Student: The target is a DUF4156 domain-containing protein from Alphaproteobacteria, and the site is a helical surface with adjoining loops.

The target sequence is: MSKPPMRPLRSLARAALVVLALSLGGCSRDYFFEGNEYSNPMTVNRIKDLYRARDTCLAKNAVASDTSNSDVASIARAVALSCGAETDRLITATNVDRDPKVTLAIRNDTDQRATLYVMRAQR

The starting nanobody is: QLQLVESGGGLVQAGGSMRLSCAASGTSLILYVGWHRQAPGKQRELVAKIIQGKTGYDDSVKGRFTISRDNTKNTVYLQMNSLKVEDTAVYYCAAILVLNLDKTYWGQGTQVTVSS

Predicted complex (target, then binder):
Amino acid sequence: MSKPPMRPLRSLARAALVVLALSLGGCSRDYFFEGNEYSNPMTVNRIKDLYRARDTCLAKNAVASDTSNSDVASIARAVALSCGAETDRLITATNVDRDPKVTLAIRNDTDQRATLYVMRAQR
Amino acid sequence: QLQLVESGGGLVQAGGSMRLSCAASGTSLILYVGWHRQAPGKQRELVAKIIQGKTGYDDSVKGRFTISRDNTKNTVYLQMNSLKVEDTAVYYCAAILVLNLDKTYWGQGTQVTVSS
Repeated sequence: MSKPPMRPLRSLARAALVVLALSLGGCSRDYFFEGNEYSNPMTVNRIKDLYRARDTCLAKNAVASDTSNSDVASIARAVALSCGAETDRLITATNVDRDPKVTLAIRNDTDQRATLYVMRAQR
Repeated sequence: QLQLVESGGGLVQAGGSMRLSCAASGTSLILYVGWHRQAPGKQRELVAKIIQGKTGYDDSVKGRFTISRDNTKNTVYLQMNSLKVEDTAVYYCAAILVLNLDKTYWGQGTQVTVSS
């Protein structure tokens, strides 16, 4: 059984991340995202913004959906398709090499997020 | 979950070469991979990275170190040439996955010692 990384970063990183709170998932201001001329923060933050734009679109369209229309899965598919432009920008930014596995993973993630937002909107 | 295991560290004379490997286990869609190092009493610093297919290097290693990635083996390499005593450190592999940018995965580290 392998143990956590040498710097049990998930558990012990709380000291630095407690101040920054909700980014406890390791995307804090630690040494990985601070840097030199090839700094991660600019590139990673741009991709995070594209994920936020996609998610904002999904949430907006899930609320606007006519819930009398269909089951959750059908509504979520329509919501995901309504946000194709946002999803395509995200794919372009993350998938420079045009790997079909990356594209499929992001589209599947988008469908799953759309389903979540539709379920929340129907409460 | 992604697990990263570094290998290839050890003792080498100044001027020598060494190749580090970082094997990623599992099926993972990696956006970022990088090598960091931490010398005794110093903060961990970025050495080399690949993100969006582009490589980046710290100025202290540019021209001497090369990062590369073999996607078929899910492995990242750091080729270190013209090693100097100041390259002595624990070297860590790090990765960020496409679908979870809030989590950084780290390996256990491998010691590199450069003797004069």

How should I read the comparisons?

Tutor: All structures and binding outcomes here are computer predictions, not measurements. Each candidate is made from the incumbent, the best design so far, and compared with it. Numbering runs sequentially along each chain and follows no antibody scheme.

Student: What does p.Tyr32Arg do in CDR1?

Tutor: It is a predicted loss. The binder's Tyr32 rests against target Phe32, whereas with arginine the complex cannot be modelled reliably. A flexible, charged side chain may be a poor substitute in that aromatic pairing.

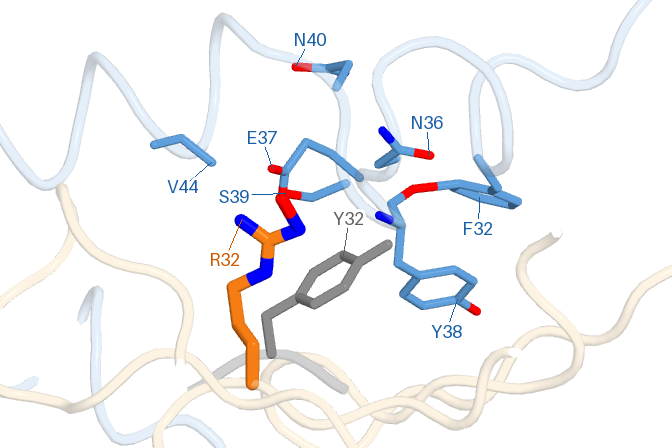
The p.Tyr32Arg site with target Phe32, Glu37 and Tyr38, showing the old side chain in gray, the new one in orange and target residues in blue. Here and below, any dashes link polar atoms that lie close in one sampled model; some don't hold up in repeat predictions, and the text doesn't count them.

Student: And p.Leu101Trp, in CDR3?

Tutor: Computed binding is about the same, so the incumbent stays. Leucine touches target Ile47 and Lys48; tryptophan, in a shifted pose, meets Lys48, Tyr51 and Arg52. Binder Ile51 gains target Val44, but binder Leu29 and Tyr32 lose packing contacts, and Asp102 loses its salt bridge to target Lys48. These changes may cancel out.

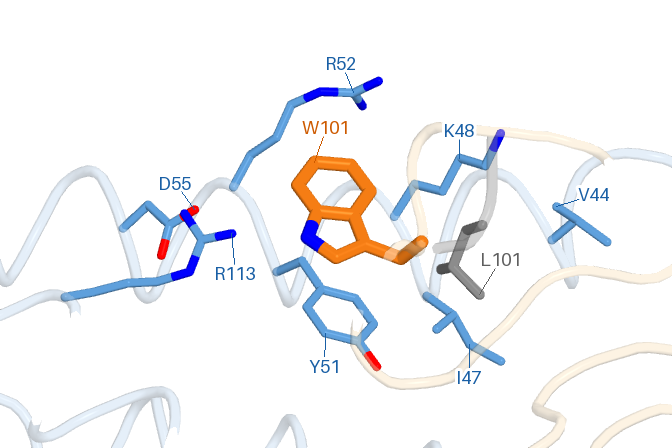
The p.Leu101Trp mutation with target Ile47, Lys48, Tyr51 and Arg52.

Student: How does p.Val98Asn fare in the same loop?

Tutor: It is expected to reduce affinity. Valine lies against target Val102 and Ile106 while its backbone hydrogen-bonds to target Tyr51. Asparagine gives no dependable pose, perhaps because its amide would shed water without finding polar partners on that greasy patch.

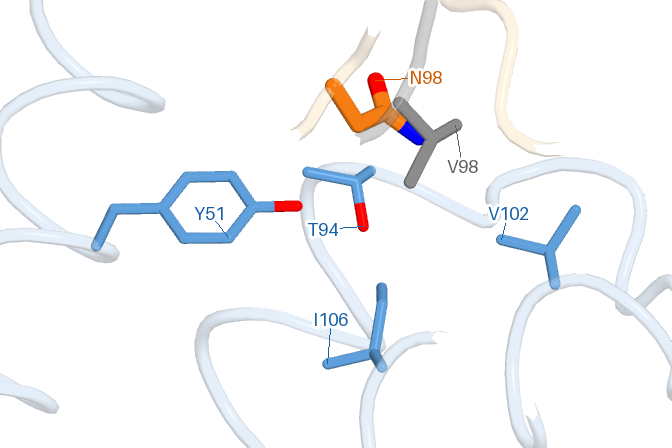
Target Tyr51, Val102 and Ile106 around p.Val98Asn.

Student: What about p.Val98Ala?

Tutor: That is also expected to hurt, and the binder's placement becomes uncertain. Alanine is nonpolar but lacks the branches that reach target Val102 and Ile106. The position seems to need some bulk as well as hydrophobicity.

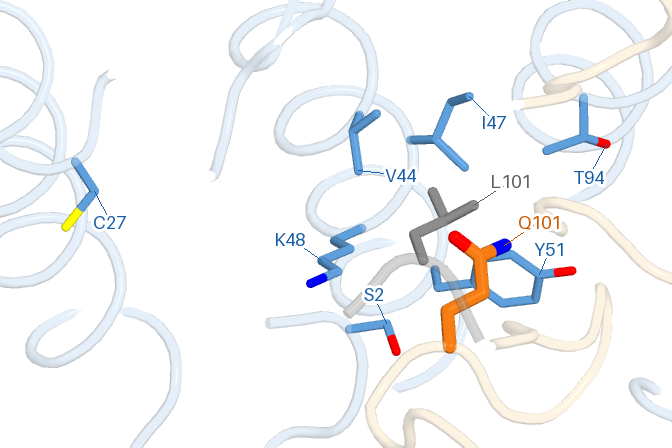
The p.Val98Ala mutation beside target Tyr51, Val102 and Ile106.

Student: What happens with p.Leu101Gln?

Tutor: Computed binding goes down, and no clear pose emerges. Leucine's contacts with target Ile47 and Lys48 are probably hydrophobic, since lysine has a long hydrocarbon stem. That would explain why tryptophan is tolerated while polar glutamine is not.

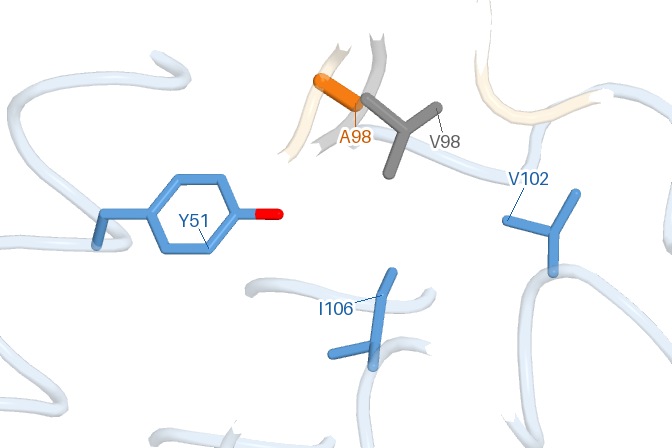
A view of p.Leu101Gln with target Ile47, Lys48 and Tyr51.

Student: In CDR2, what is the effect of p.Gln52Tyr?

Tutor: It is predicted to destabilize the complex. Glutamine hydrogen-bonds to the backbone of target Ala93 and leans on Val96. The tyrosine candidate cannot be placed with confidence; its rigid ring may be unable to reproduce that bond's geometry.

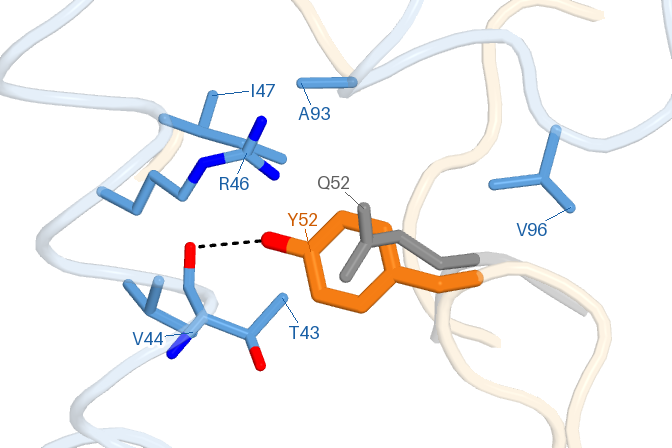
Target Thr43, Ala93 and Val96 around p.Gln52Tyr.

Student: And p.Gln52Met?

Tutor: Another predicted loss, again with no trustworthy pose. Methionine resembles glutamine in size and flexibility, but its side chain cannot donate a hydrogen bond to target Ala93. Both replacements suggest that the amide matters.

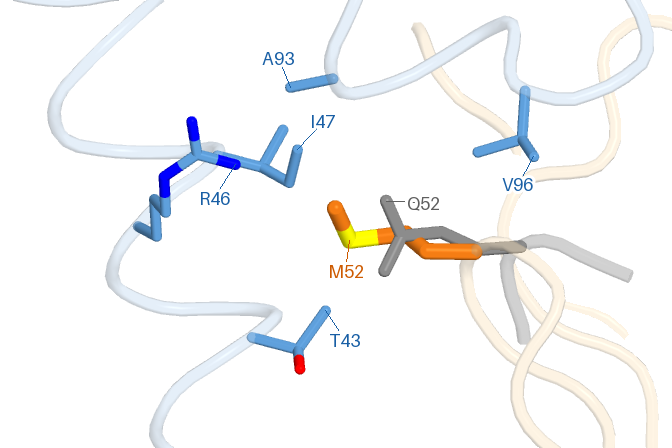
The p.Gln52Met mutation with target Thr43, Ala93 and Val96.

Student: What comes of p.Gly56Lys, also in CDR2?

Tutor: Computed binding goes up, and this candidate becomes the incumbent. Neither residue holds a steady target contact at this stage, so the cause is unclear. The pose shifts: binder Ile51 gains target Asn40 and binder Val98 gains target Thr94, while binder Leu29 leaves target Ala105. The effect may be indirect.

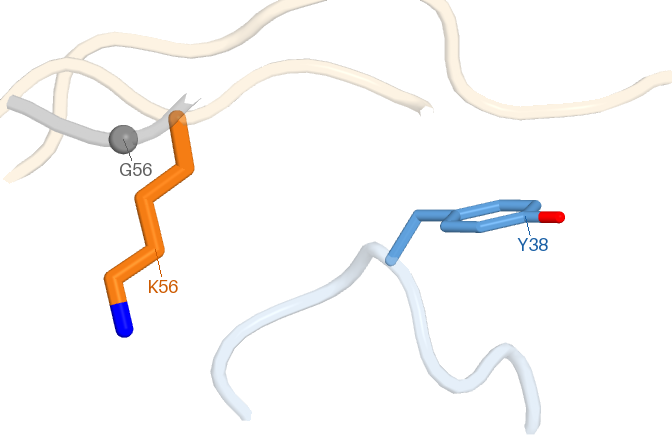
The p.Gly56Lys site with target Tyr38.

Student: With Lys56 in place, how does p.Ile96Thr do in CDR3?

Tutor: It is expected to reduce affinity. Isoleucine sits against target Phe33 in the incumbent, and threonine leaves the docking unresolved. Threonine keeps the branched shape but is smaller and more polar, which probably weakens nonpolar packing.

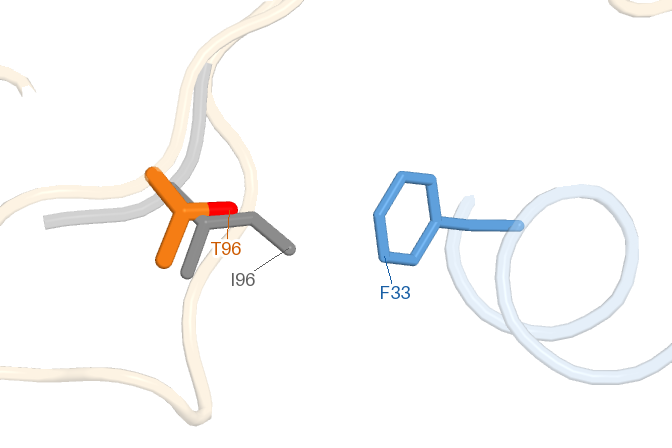
The p.Ile96Thr candidate laid onto the earlier design's pose, with target Phe33.

Student: What about p.Asp58Ile, in CDR2?

Tutor: Predicted binding is essentially unchanged, so Asp58 stays. The pose moves, but neither side chain engages the target consistently, which may be why trading a charge for a hydrocarbon matters so little.

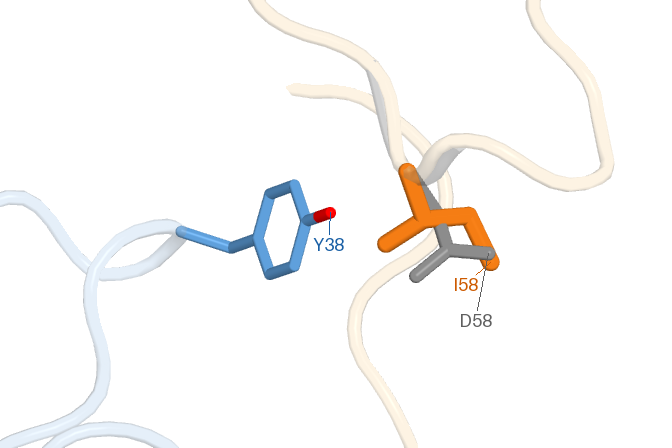
The p.Asp58Ile site and target Tyr38, with the old binder laid onto the new pose.

Student: How does p.Ile51Tyr compare, in that same loop?

Tutor: It is a large predicted loss. Isoleucine nestles against target Asn40 and Thr43, while tyrosine yields no credible arrangement. A flat ring with a hydroxyl tip may fit poorly where a compact aliphatic group sits.

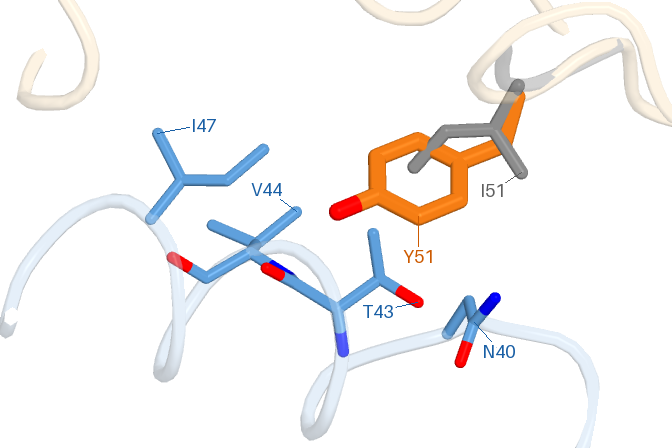
The p.Ile51Tyr candidate laid onto the earlier design's pose, with target Asn40 and Thr43.

Student: And p.Ile51Trp?

Tutor: It is expected to hurt, though less than tyrosine. Tryptophan keeps target Thr43 and trades Asn40 for Val44 and Ile47. As the pose shifts, binder Gln52 loses a hydrogen bond to the backbone of target Thr94, binder Val98 swaps target Thr94 for Val102, and binder Leu99 leaves target Ala105. The ring seems to find room at its neighbors' expense, but size alone cannot explain why tyrosine fares worse.

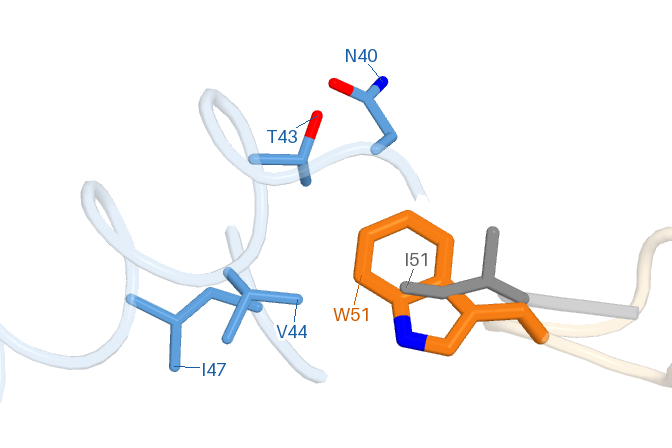
Target Asn40, Thr43, Val44 and Ile47 around p.Ile51Trp.

Student: What does the CDR2 charge reversal p.Lys49Glu do?

Tutor: It is expected to enhance affinity greatly, and Glu49 joins Lys56 in the incumbent. Lysine hydrogen-bonds to the backbone of target Ser39 and touches Asn40. With the pose adjusted, glutamate lies against target Tyr38 and Ser39. A shorter side chain that accepts hydrogen bonds may suit this loop better, although the contacts do not fully explain so large an effect.

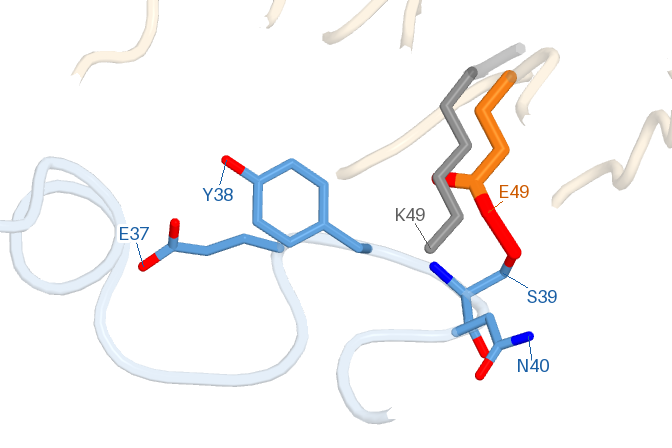
The p.Lys49Glu mutation with target Glu37, Tyr38, Ser39 and Asn40.

Student: Back in CDR3, what about p.Ile96Leu?

Tutor: It is predicted to stabilize the complex and is carried forward. In the incumbent's pose, isoleucine only grazes target Tyr38 and Val44; leucine settles against both as the binder shifts. Moving the branch farther from the backbone probably improves the fit while preserving the hydrophobicity that threonine lacks.

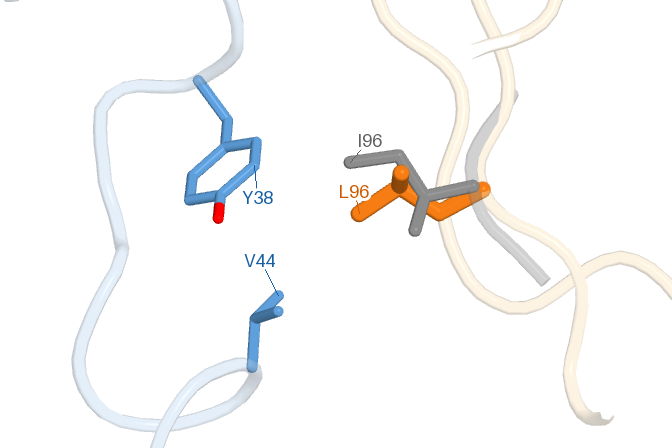
The p.Ile96Leu site with target Tyr38 and Val44, the old binder laid onto the new pose.

Student: On that background, how does p.Ile51Val fare?

Tutor: Computed binding goes down sharply. Isoleucine contacts target Thr43, whereas valine merely brushes Ser39. The pose changes, and binder Glu49 loses its packing against target Tyr38. Valine is just one carbon smaller, so with the aromatic results this suggests a closely defined shape requirement.

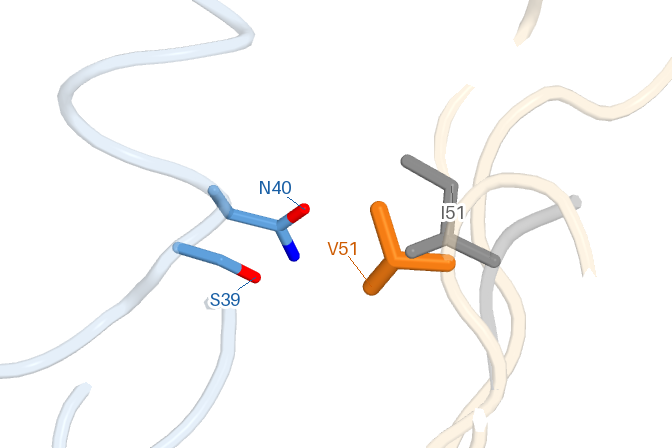
The p.Ile51Val site with target Ser39 and Asn40, the old binder laid onto the new pose.

Student: What is the outcome of p.Asp102Pro, in CDR3?

Tutor: A large predicted loss, with no reliable pose. Aspartate forms a salt bridge with target Lys48, which proline cannot do. However, the p.Leu101Trp candidate loses that bridge at no net cost, so proline's restriction of the loop backbone may contribute too.

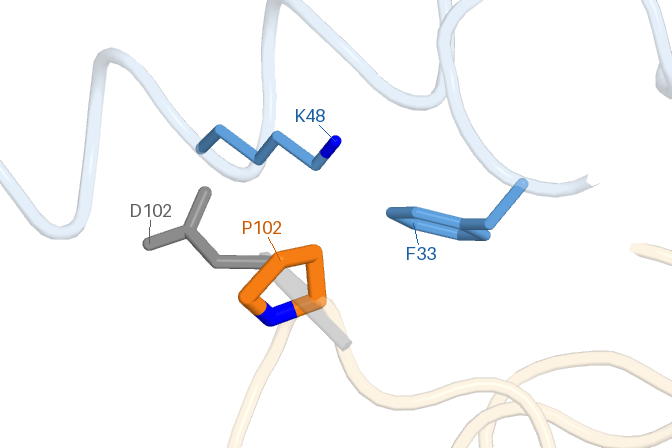
The p.Asp102Pro mutation with target Phe33 and Lys48.

Student: And next door, p.Leu101Pro?

Tutor: It is expected to reduce affinity, so leucine stays. In an altered pose, proline keeps target Lys48 but exchanges Ile47 for Tyr51. Tryptophan also gives up Ile47 and is tolerated, so the likelier cause is proline's smaller surface or its rigid backbone.

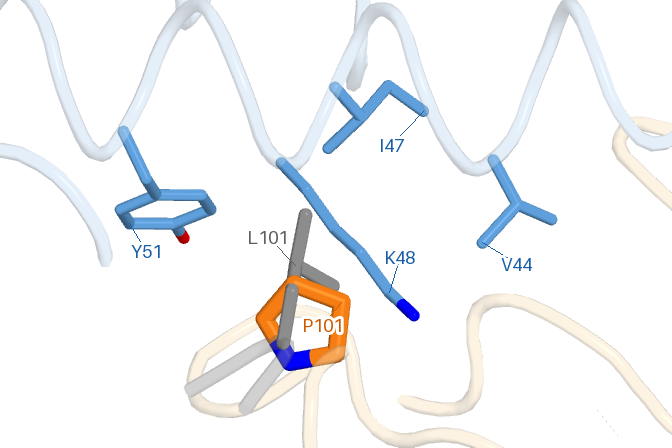
Target Ile47, Lys48 and Tyr51 around p.Leu101Pro.

Student: Which design is best overall?

Tutor: The one carrying p.Lys49Glu, p.Gly56Lys and p.Ile96Leu, which shows a large predicted gain over the start and a confidently modelled interface.

Its sequence is: QLQLVESGGGLVQAGGSMRLSCAASGTSLILYVGWHRQAPGKQRELVAEIIQGKTKYDDSVKGRFTISRDNTKNTVYLQMNSLKVEDTAVYYCAALLVLNLDKTYWGQGTQVTVSS

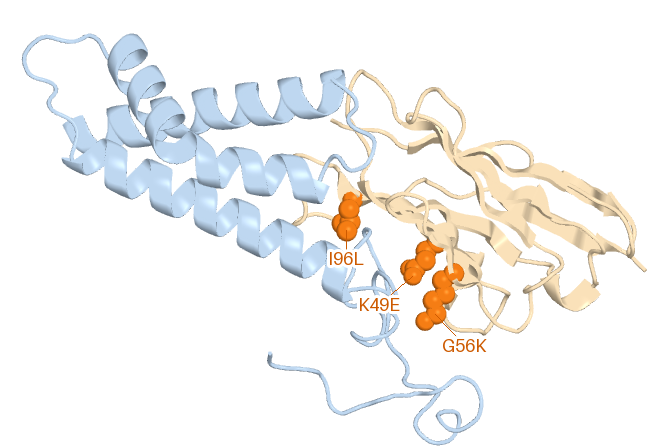
The whole final complex, with the target pale blue, the binder pale orange and the side chains that differ from the start as orange spheres.

Student: So what does this target want from a binder?

Tutor: The predictions favor nonpolar CDR3 side chains along the target's helices and adjoining loop. Binder Leu96 fits target Tyr38 and Val44, while binder Val98 meets target Thr94 and Ile106 and bonds through its backbone to Tyr51. Binder Leu101 covers target Ile47 and Lys48, with tryptophan an acceptable alternative, and binder Asp102 pairs with that lysine. Binder Leu99 adds contacts with target Ala105, Ile106 and Asp109, though no candidate tests it.

Around these, they favor hydrogen-bonding groups facing the target's backbone: binder Tyr32 for target Glu37, binder Glu49 for target Ser39, whose side chain it also bonds, and binder Gln52 for target Ala93 and Thr94. Isoleucine is preferred at binder position 51, against target Thr43. Lysine is preferred to glycine at 56, and in the final model it touches target Ser39.

In the binder, the predictions argue against aromatic rings or valine at 51, polar replacements at 96, 98 and 101, alanine at 98, arginine at 32, removing the amide at 52, and proline at 101 or 102.